How does a small protein hold on to a surface where oily and charged groups sit side by side? Our target, an M28 family peptidase from Bacillota, poses that problem, with aromatic rings set among acidic side chains that are costly to strip of water. Every structure and outcome we discuss is computed, with each design judged at its predicted interface, and none is measured.

Here is the target: MMTLKDCIKASQTQLFRSLLRQYNENSIARQGKFLLVRGDVPVLLVAHLDTVHEEPVHTICISEDGSIMMSPQGIGGDDRCGVYALQRIYAEAEKKPWLLFTCDEEIGGHGAKAFVEEYEQEKLPQELANMKMLVEIDRRGRNDAVFYDCGNPEFEDYINSHGFLTQYGSFSDISLIAPVLGVAAVNLSSGYYDAHTRHEYINCRHLENTIVKVGEMVAEASQDDFSQYDYQECDWLADWQNYGYAAVKQNLSKGQRRIYKRLMEFFAVEEIERYRQMYGDGILQQLYEDVREYCMEG

And here is our starting minibinder: RRIFLMMFIAMRMFFFIMEFRGNRSNYPEEYEELLKELKEILKEIEEEEEAGKKLSPSEKRFKKSVKFEIFIVKKLLKKA

In silico complex, binder last:
Amino acid sequence: MMTLKDCIKASQTQLFRSLLRQYNENSIARQGKFLLVRGDVPVLLVAHLDTVHEEPVHTICISEDGSIMMSPQGIGGDDRCGVYALQRIYAEAEKKPWLLFTCDEEIGGHGAKAFVEEYEQEKLPQELANMKMLVEIDRRGRNDAVFYDCGNPEFEDYINSHGFLTQYGSFSDISLIAPVLGVAAVNLSSGYYDAHTRHEYINCRHLENTIVKVGEMVAEASQDDFSQYDYQECDWLADWQNYGYAAVKQNLSKGQRRIYKRLMEFFAVEEIERYRQMYGDGILQQLYEDVREYCMEG
Amino acid sequence: RRIFLMMFIAMRMFFFIMEFRGNRSNYPEEYEELLKELKEILKEIEEEEEAGKKLSPSEKRFKKSVKFEIFIVKKLLKKA
């Protein structure tokens, strides 16, 4: 099993090869797309292999007590923390969860798309249709739970009972995967902070807590009486948008709020937040002007 | 389920539009393919409505976003 340092230092290609060698015949590999590892428990755990780094991390700095990891290059905790967590949970579980490692999440979710396409073409194991929950470990922080449009009240209560707090967040791989598999899904904190900057760090204690908590969920799901958490259409999504805007509103000026609400007629909150994250707040005015032009012509 | 896949595809496509618009790159083949996919998405939504489906508020917003994205892609293709 790769250590956290091994996961951080590897390129996406090296990491894929190492995971393929580790799981071998118990896996289904699509080079450059995804690696699916077979399990015994109807839980699918998800992490992505890529980082935003141009080159592999080669220098790792560790605090005296071992709890904080950083690099001058940015540590790449997004999502090498998740990759490590999945391996740990799998290795320590008596009955194994299913693992999905995706490629190219940060550049449009190409790996997740390939997985969904093969599932729909019936090229993947039929057991995937029987998943009781989907858990991605790719969220920043220590105890966030982000459901997107993939949650439901019962599943939210279940996840919250393990100490995770519902938070709004940007789009991820499970937003595509969950509806297709028909299963409720959540993205949980993995202990990285300040992602996509050189100041990124990993709090190893927060990562360990997520590993322990998800391991407990896997053990619970191994029992025959564990609940099935189904994907629920539509009504959750509307409530999620209102919740998301309430969280974003606090960081917007009055002028930005007016523009933002106009854009919400065309875009979900998570789409607008993805655009702001990538292009800065100026994107709001730019999109607003495009919407005005569209409405005048249309 | 099919509309959610369409939402993911449209989000990915709008990401590419905004990425290339900011870089002033010329990718006419990618934009033509994107326009084709967006039009197919709109057609499928409209076929479901003709078959009697009532769209949820979120699906209505998605339909509006697809129409808007088509407008933007057409505009970008004319500049290329």

The binder has 80 residues, so any residue I number above 100 belongs to the target. Binder helix 1 meets the target with residues from F4 to R21, and helix 3 with residues from S58 to K75. Each trial makes a few swaps in the parent sequence, meaning the best design so far.

## Trial 1

We swap R to H at position 1, R to Q at position 12 and F to I at position 15. R1 grazes the target's E233, R12 sits near the like charge of K113, and F15 rests on M278.

Should these swaps be made, predicted recognition of the target will continue essentially unaltered, so we keep the parent sequence. H1 and Q12 find no lasting partner. I15 still reaches M278, suggesting that this contact needs no ring.

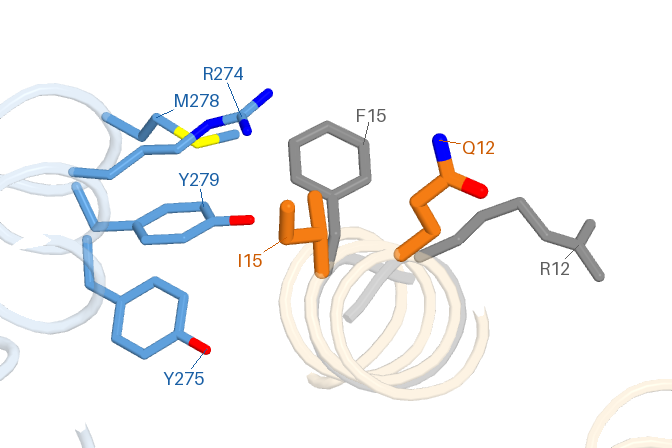
F to I at position 15 and R to Q at position 12, with old side chains gray, new ones orange, and target residues including M278 blue. These views use one predicted model apiece and draw its polar contacts as dashes; the text goes by what most predictions agree on, which may be fewer bonds.

## Trial 2

Next come F to A at position 14, G to M at position 22 and P to K at position 57. F14 lies against F267, Y275 and L287, while the other two have no regular contact.

This combination likely favors complex formation in the model, and it becomes the parent sequence. A14 makes a backbone hydrogen bond to Y275, K57 brushes D235, and M22 settles against Y279 and I283. That added hydrophobic contact may outweigh the lost ring, though no swap is isolated.

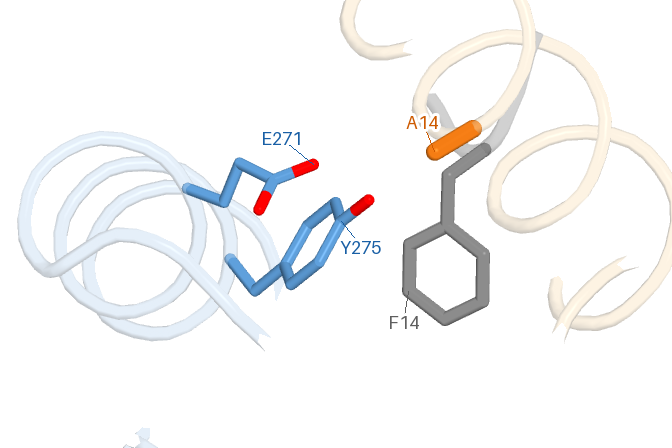
F to A at position 14, beside the target's E271 and Y275.

## Trial 3

Now we swap A to F at position 14, E to K at position 19 and E to K at position 69. A14 has its backbone bond to Y275, E19 skims Y279, and E69 skims F267.

Compared with the parent sequence, these swaps produce tighter predicted binding, and we carry them forward. F14 covers F267 and Y275, and K19 leans on Y279 with a backbone hydrogen bond. K69 lies along F267 and forms a salt bridge with E271. Both the restored ring and a better charge match plausibly contribute.

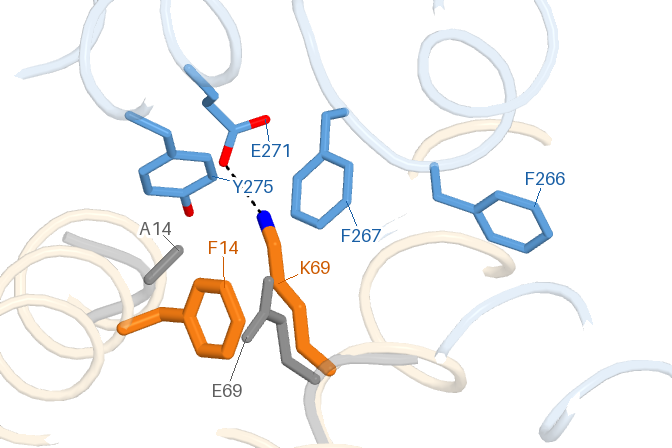
A to F at position 14 and E to K at position 69, with the target's F267, E271 and Y275.

## Trial 4

Consider F to P at position 8 and R to F at position 61. F8 touches S170, F171 and W236, while R61 hydrogen-bonds to N242 and the backbones of Q241 and M264.

Modelled in complex with the target, this variant is seemingly no different as a binder, and the parent sequence stays. In a shifted pose, P8 keeps F171, and F61 meets E265, F266 and F267. New packing may offset the lost hydrogen bonds.

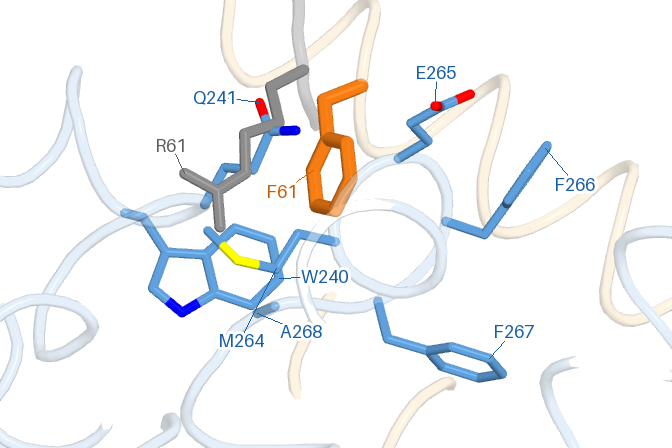
R to F at position 61, near the target's Q241, E265, F266 and F267.

## Trial 5

We try S to Q at position 58 and R to K at position 61. S58 touches L237 and A238 and makes a backbone bond to Q241. R61 bonds to Q241, N242 and M264.

These swaps are expected to leave affinity about intact, and we do not keep them. Q58 rests on Q241, and K61 retains the backbone of M264. The arginine's wider network appears dispensable.

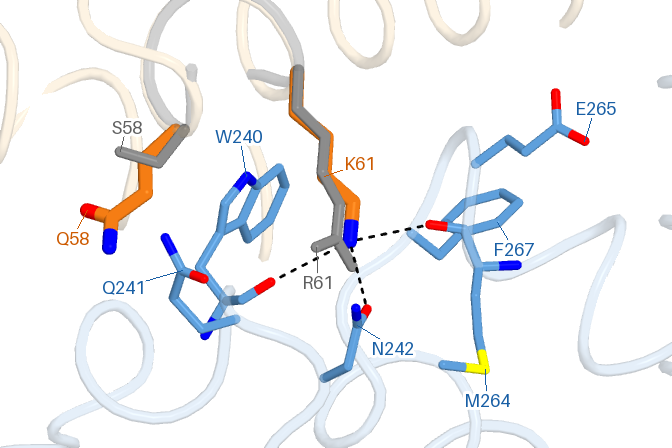
R to K at position 61 and S to Q at position 58, with the target's Q241, N242 and M264.

## Trial 6

Here we have F to L at position 4, K to R at position 19 and F to E at position 68. F4 touches L237 and K19 touches Y279. F68 sits among F266, F267, D290, V291 and Y294.

Should we make these swaps, predicted recognition will deteriorate sharply, so we discard them. The model cannot place the binder reliably. I suspect E68, which would put a carboxylate into a largely hydrophobic pocket beside the acidic D290.

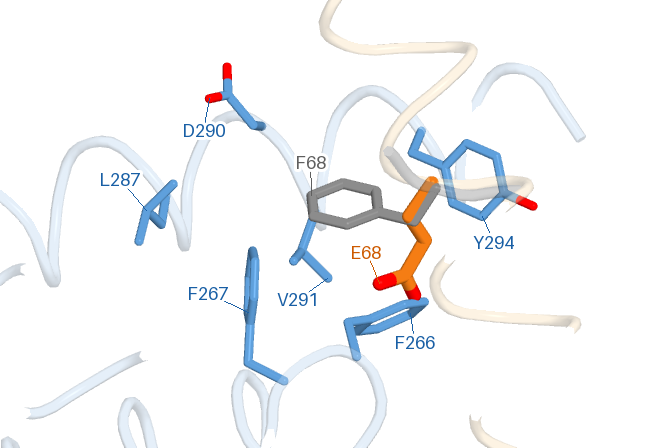
F to E at position 68, overlaid on the earlier pose beside the target's F266, D290 and Y294.

## Trial 7

Take L to V at position 5 and F to K at position 68. L5 rests on L176, and F68 occupies that same pocket.

By prediction, this pair likely disfavors complex formation strongly, and the parent sequence stands. Again no dependable pose emerges. Since variants with either charge fare badly, the cost may lie in trading a ring for any charged group, although both carry other swaps.

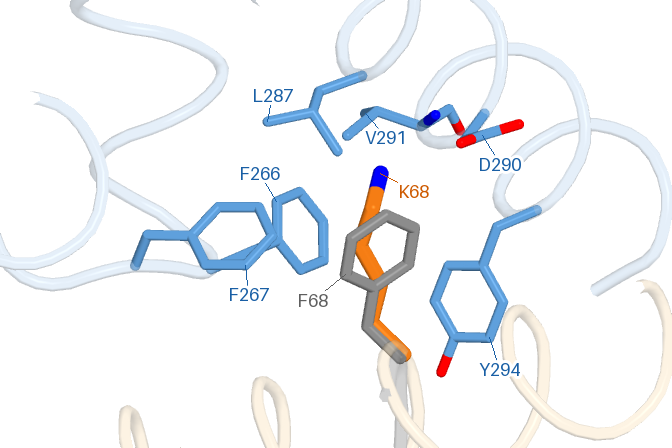
F to K at position 68, overlaid on the earlier pose beside the target's F267, D290 and V291.

## Trial 8

We swap I to T at position 9, F to I at position 68 and K to F at position 69. I9 has no steady partner, F68 fills its pocket, and K69 contacts F267 and pairs with E271.

Against the parent sequence, these swaps produce looser computed binding and are dropped. The binder shifts, and I68 keeps F266, V291 and Y294 but misses F267 and D290. F69 touches F267 without the salt bridge. Either the underfilled pocket or the lost charge pair could be responsible.

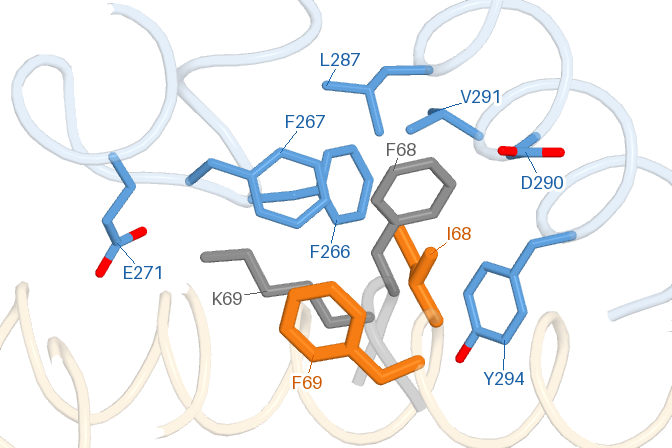
F to I at position 68 and K to F at position 69, with the target's F266, F267, E271 and Y294.

## Trial 9

Next are M to V at position 11 and F to K at position 62. M11 contacts W240 and E271, while F62 only brushes L237 and Q241.

The modelled variant seems to bind about as well, so the parent sequence remains. V11 keeps E271, and K62 has no lasting contact. Apparently neither the methionine's reach nor this peripheral ring is essential.

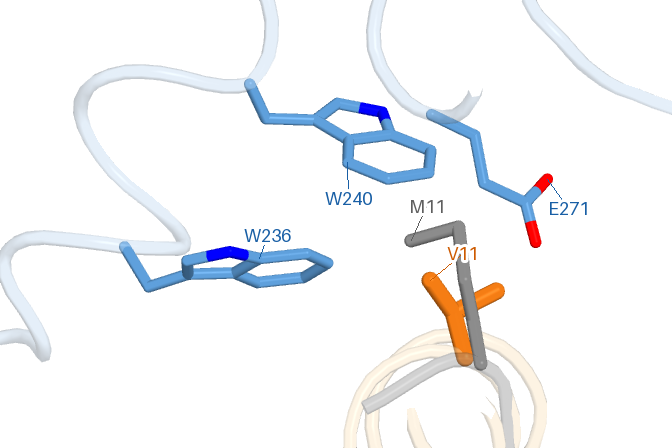
M to V at position 11, near the target's W236, W240 and E271.

## Trial 10

Now consider S to A at position 65 and V to A at position 73, both in helix 3. S65 touches F266 and hydrogen-bonds to its backbone. V73 has no regular target contact.

These swaps are expected to raise affinity, giving us a new parent sequence. A65 still rests on F266, A73 stays off the target, and R21 gains a hydrogen bond to Q286. Alanine's preference for helices may help, but the local contacts do not explain the gain.

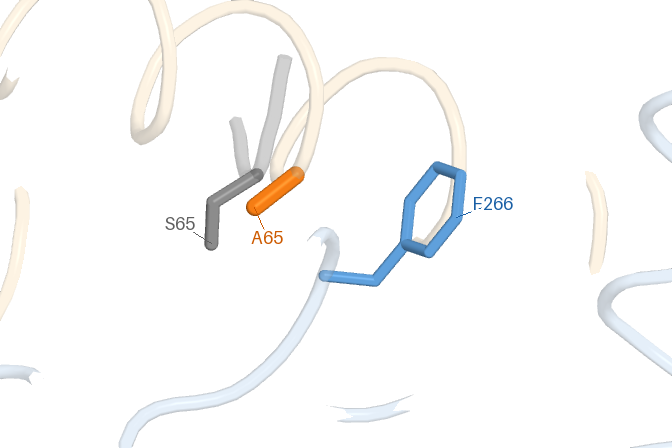
S to A at position 65, beside the target's F266.

## Trial 11

We try M to Y at position 7 and F to M at position 15. In the current parent sequence, M7 lies on W240 and F15 on R274.

Modelled with the target, this variant is seemingly a weaker binder, and we set it aside. Y7 meets L237 and A268, bonding to the latter's backbone, while M15 merely grazes R274 and Y275. The new hydrogen bond may not repay the packing given up.

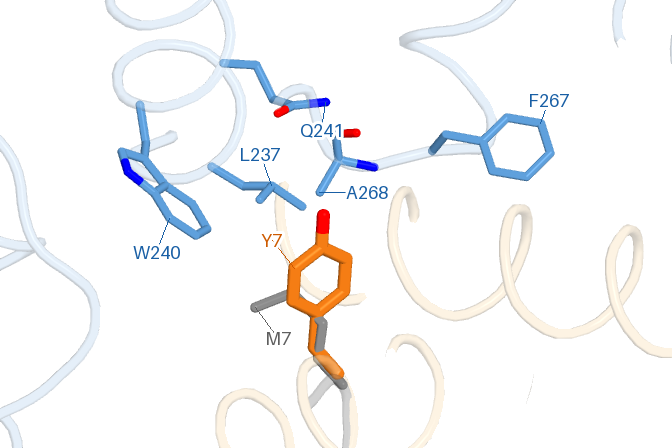
M to Y at position 7, with the target's L237, W240 and A268.

## Trial 12

Here come I to P at position 3, E to I at position 48 and K to E at position 60, one in each helix. None of the old residues touches the target steadily.

Should these swaps be made, predicted recognition will fall steeply, so the parent sequence stays. The pose changes and P3 meets W236, while I48 and E60 remain uninvolved. Proline may disturb the start of helix 1, though the charge changes could also matter.

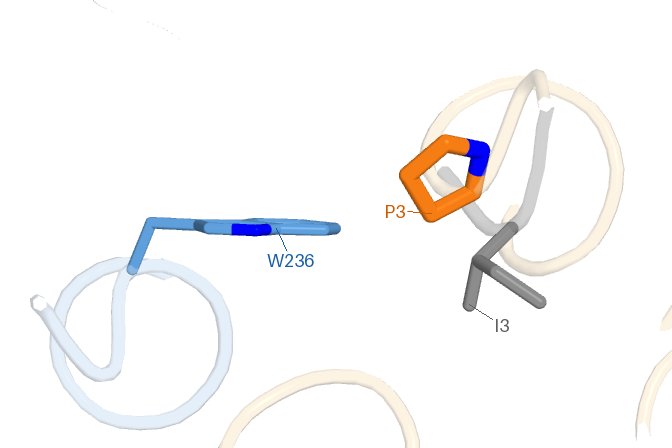
I to P at position 3, beside the target's W236.

## Trial 13

This time I to P at position 3 comes with I to V at position 41, in helix 2. Neither isoleucine has a steady target partner.

In the model, this pair likely disfavors complex formation by a wide margin, and we drop it. The pose again moves, with P3 on W236, and F4 loses that tryptophan. Proline is common to both trials, making it the leading suspect.

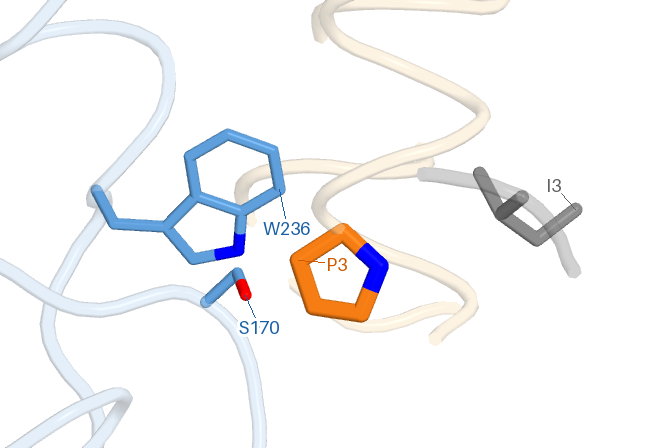
I to P at position 3, with the target's S170 and W236.

## Trial 14

We swap R to F at position 21, F to Y at position 68 and F to Y at position 71. R21 bonds to Q286 and pairs with D290, F68 fills its pocket, and F71 lies across E293, Y294 and E297.

Compared with the parent sequence, these swaps produce much looser predicted binding and are not kept. The binder repositions, with F21 on Y279, I283 and L287. Y68 loses D290, and Y71 loses E293 but hydrogen-bonds to E297. The missing salt bridge and a hydroxyl in an oily pocket are both plausible costs.

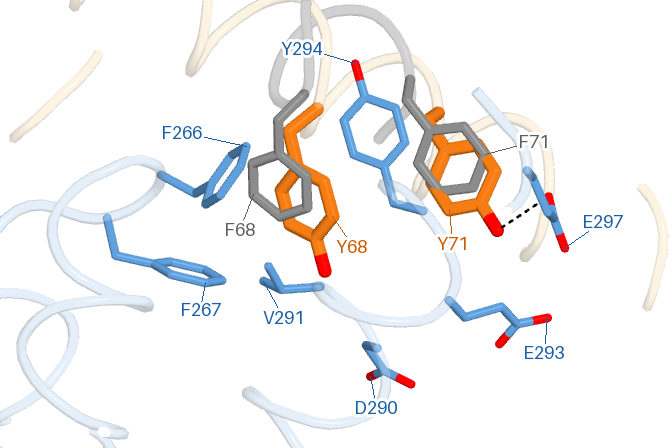
F to Y at positions 68 and 71, among the target's F266, D290, Y294 and E297.

## Trial 15

Take L to Y at position 5, M to H at position 11 and F to V at position 14. L5 touches L176, M11 touches E271, and F14 covers F267 and Y275.

These swaps are expected to lower affinity greatly, so we retain the parent sequence. In an altered pose, Y5 has no partner, H11 bonds to E106, and V14 keeps only Y275. Since an earlier design tolerates A14, I suspect the combined disturbance of helix 1 more than the missing ring alone.

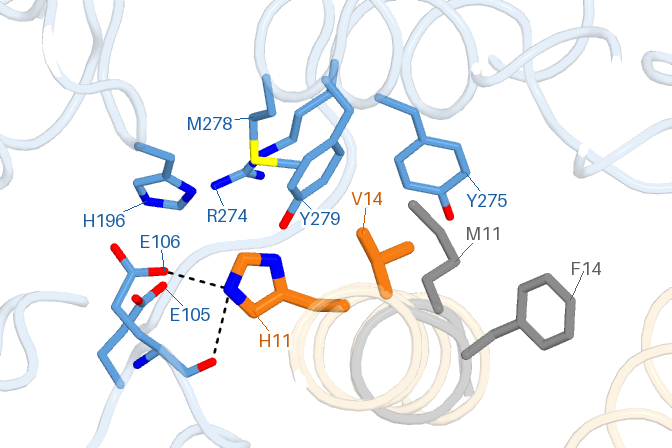
M to H at position 11 and F to V at position 14, with the target's E106 and Y275.

## Trial 16

Consider F to E at position 4, R to E at position 61 and F to W at position 68. F4 contacts D149 and W236, R61 skims E265, and F68 sits in its pocket.

Should we make these swaps, computed recognition will deteriorate severely, and so none is kept. No trustworthy pose is available to explain why. Tryptophan may be too bulky, and both glutamates would face acidic neighbors.

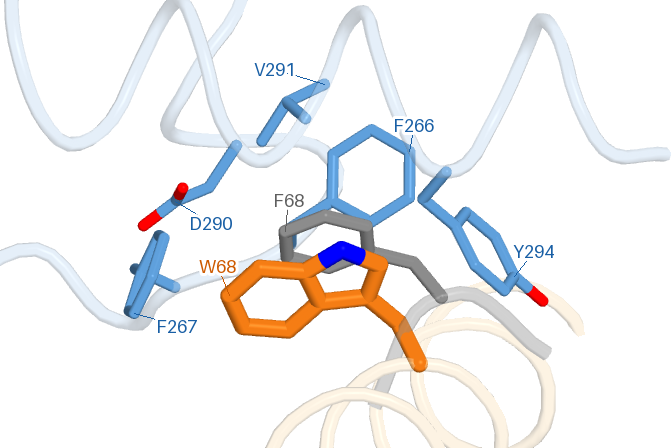
F to W at position 68, with the target's F266, F267 and Y294.

## Trial 17

We swap R to Y at position 1 and S to I at position 58. R1, ahead of helix 1, brushes D149, S175, L176 and P179. S58 hydrogen-bonds to D235 and touches L237.

By prediction, this pair likely disfavors complex formation heavily, and the parent sequence holds. The binder moves, Y1 meets P179 and V180, and F4 leaves W236. I58 keeps L237 but loses the hydrogen bond. Since Q58 is tolerated in an earlier parent sequence, this position may simply prefer a polar residue, or Y1 may draw helix 1 out of place.

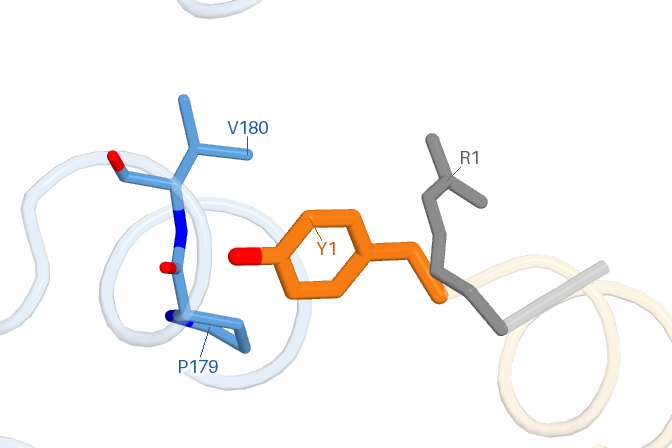
R to Y at position 1, beside the target's P179 and V180.

## What this target wants

The best design comes from trial 10 and ranks far above the start. Its net changes are K19, M22, K57, A65, K69 and A73.

Here is its sequence: RRIFLMMFIAMRMFFFIMKFRMNRSNYPEEYEELLKELKEILKEIEEEEEAGKKLSKSEKRFKKAVKFKIFIAKKLLKKA

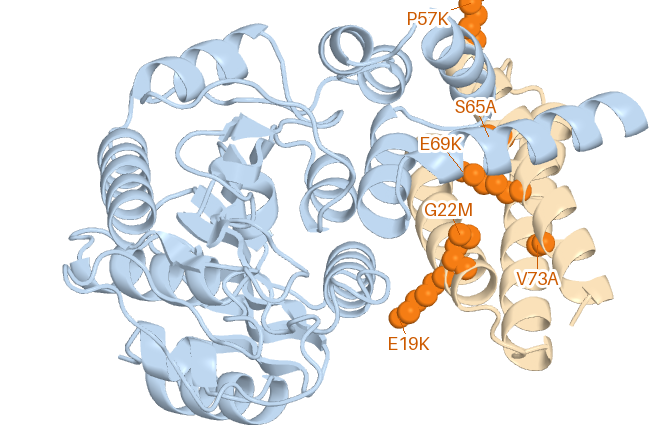
The final complex, with the target pale blue, the binder pale orange, and side chains that differ from the start as orange spheres.

The predictions favor a hydrophobic face spread over two helices. On helix 3, that means phenylalanine at position 68 among the target's F266, F267, V291 and Y294, flanked by a small A65 and an aromatic F71. On helix 1, it means F14 against F267 and Y275, flexible M18 and M22 around I283, and nonpolar F4, L5 and M7 reaching W236, L176 and W240.

Around that face, the favored design sets positive charges against the target's acids: R21 with D290, K64 with E265, K69 with E271, and K75 with D290 and E293. Binder positions 8, 11, 12, 61 and 62 accept at least some substitutions.

The predictions disfavor every variant that replaces F68, whether with a charged residue, isoleucine or a larger ring, and both variants with proline at position 3. They also argue for caution in removing the salt bridges at positions 21 and 69. Because the swaps come in groups, put most weight on the patterns that recur.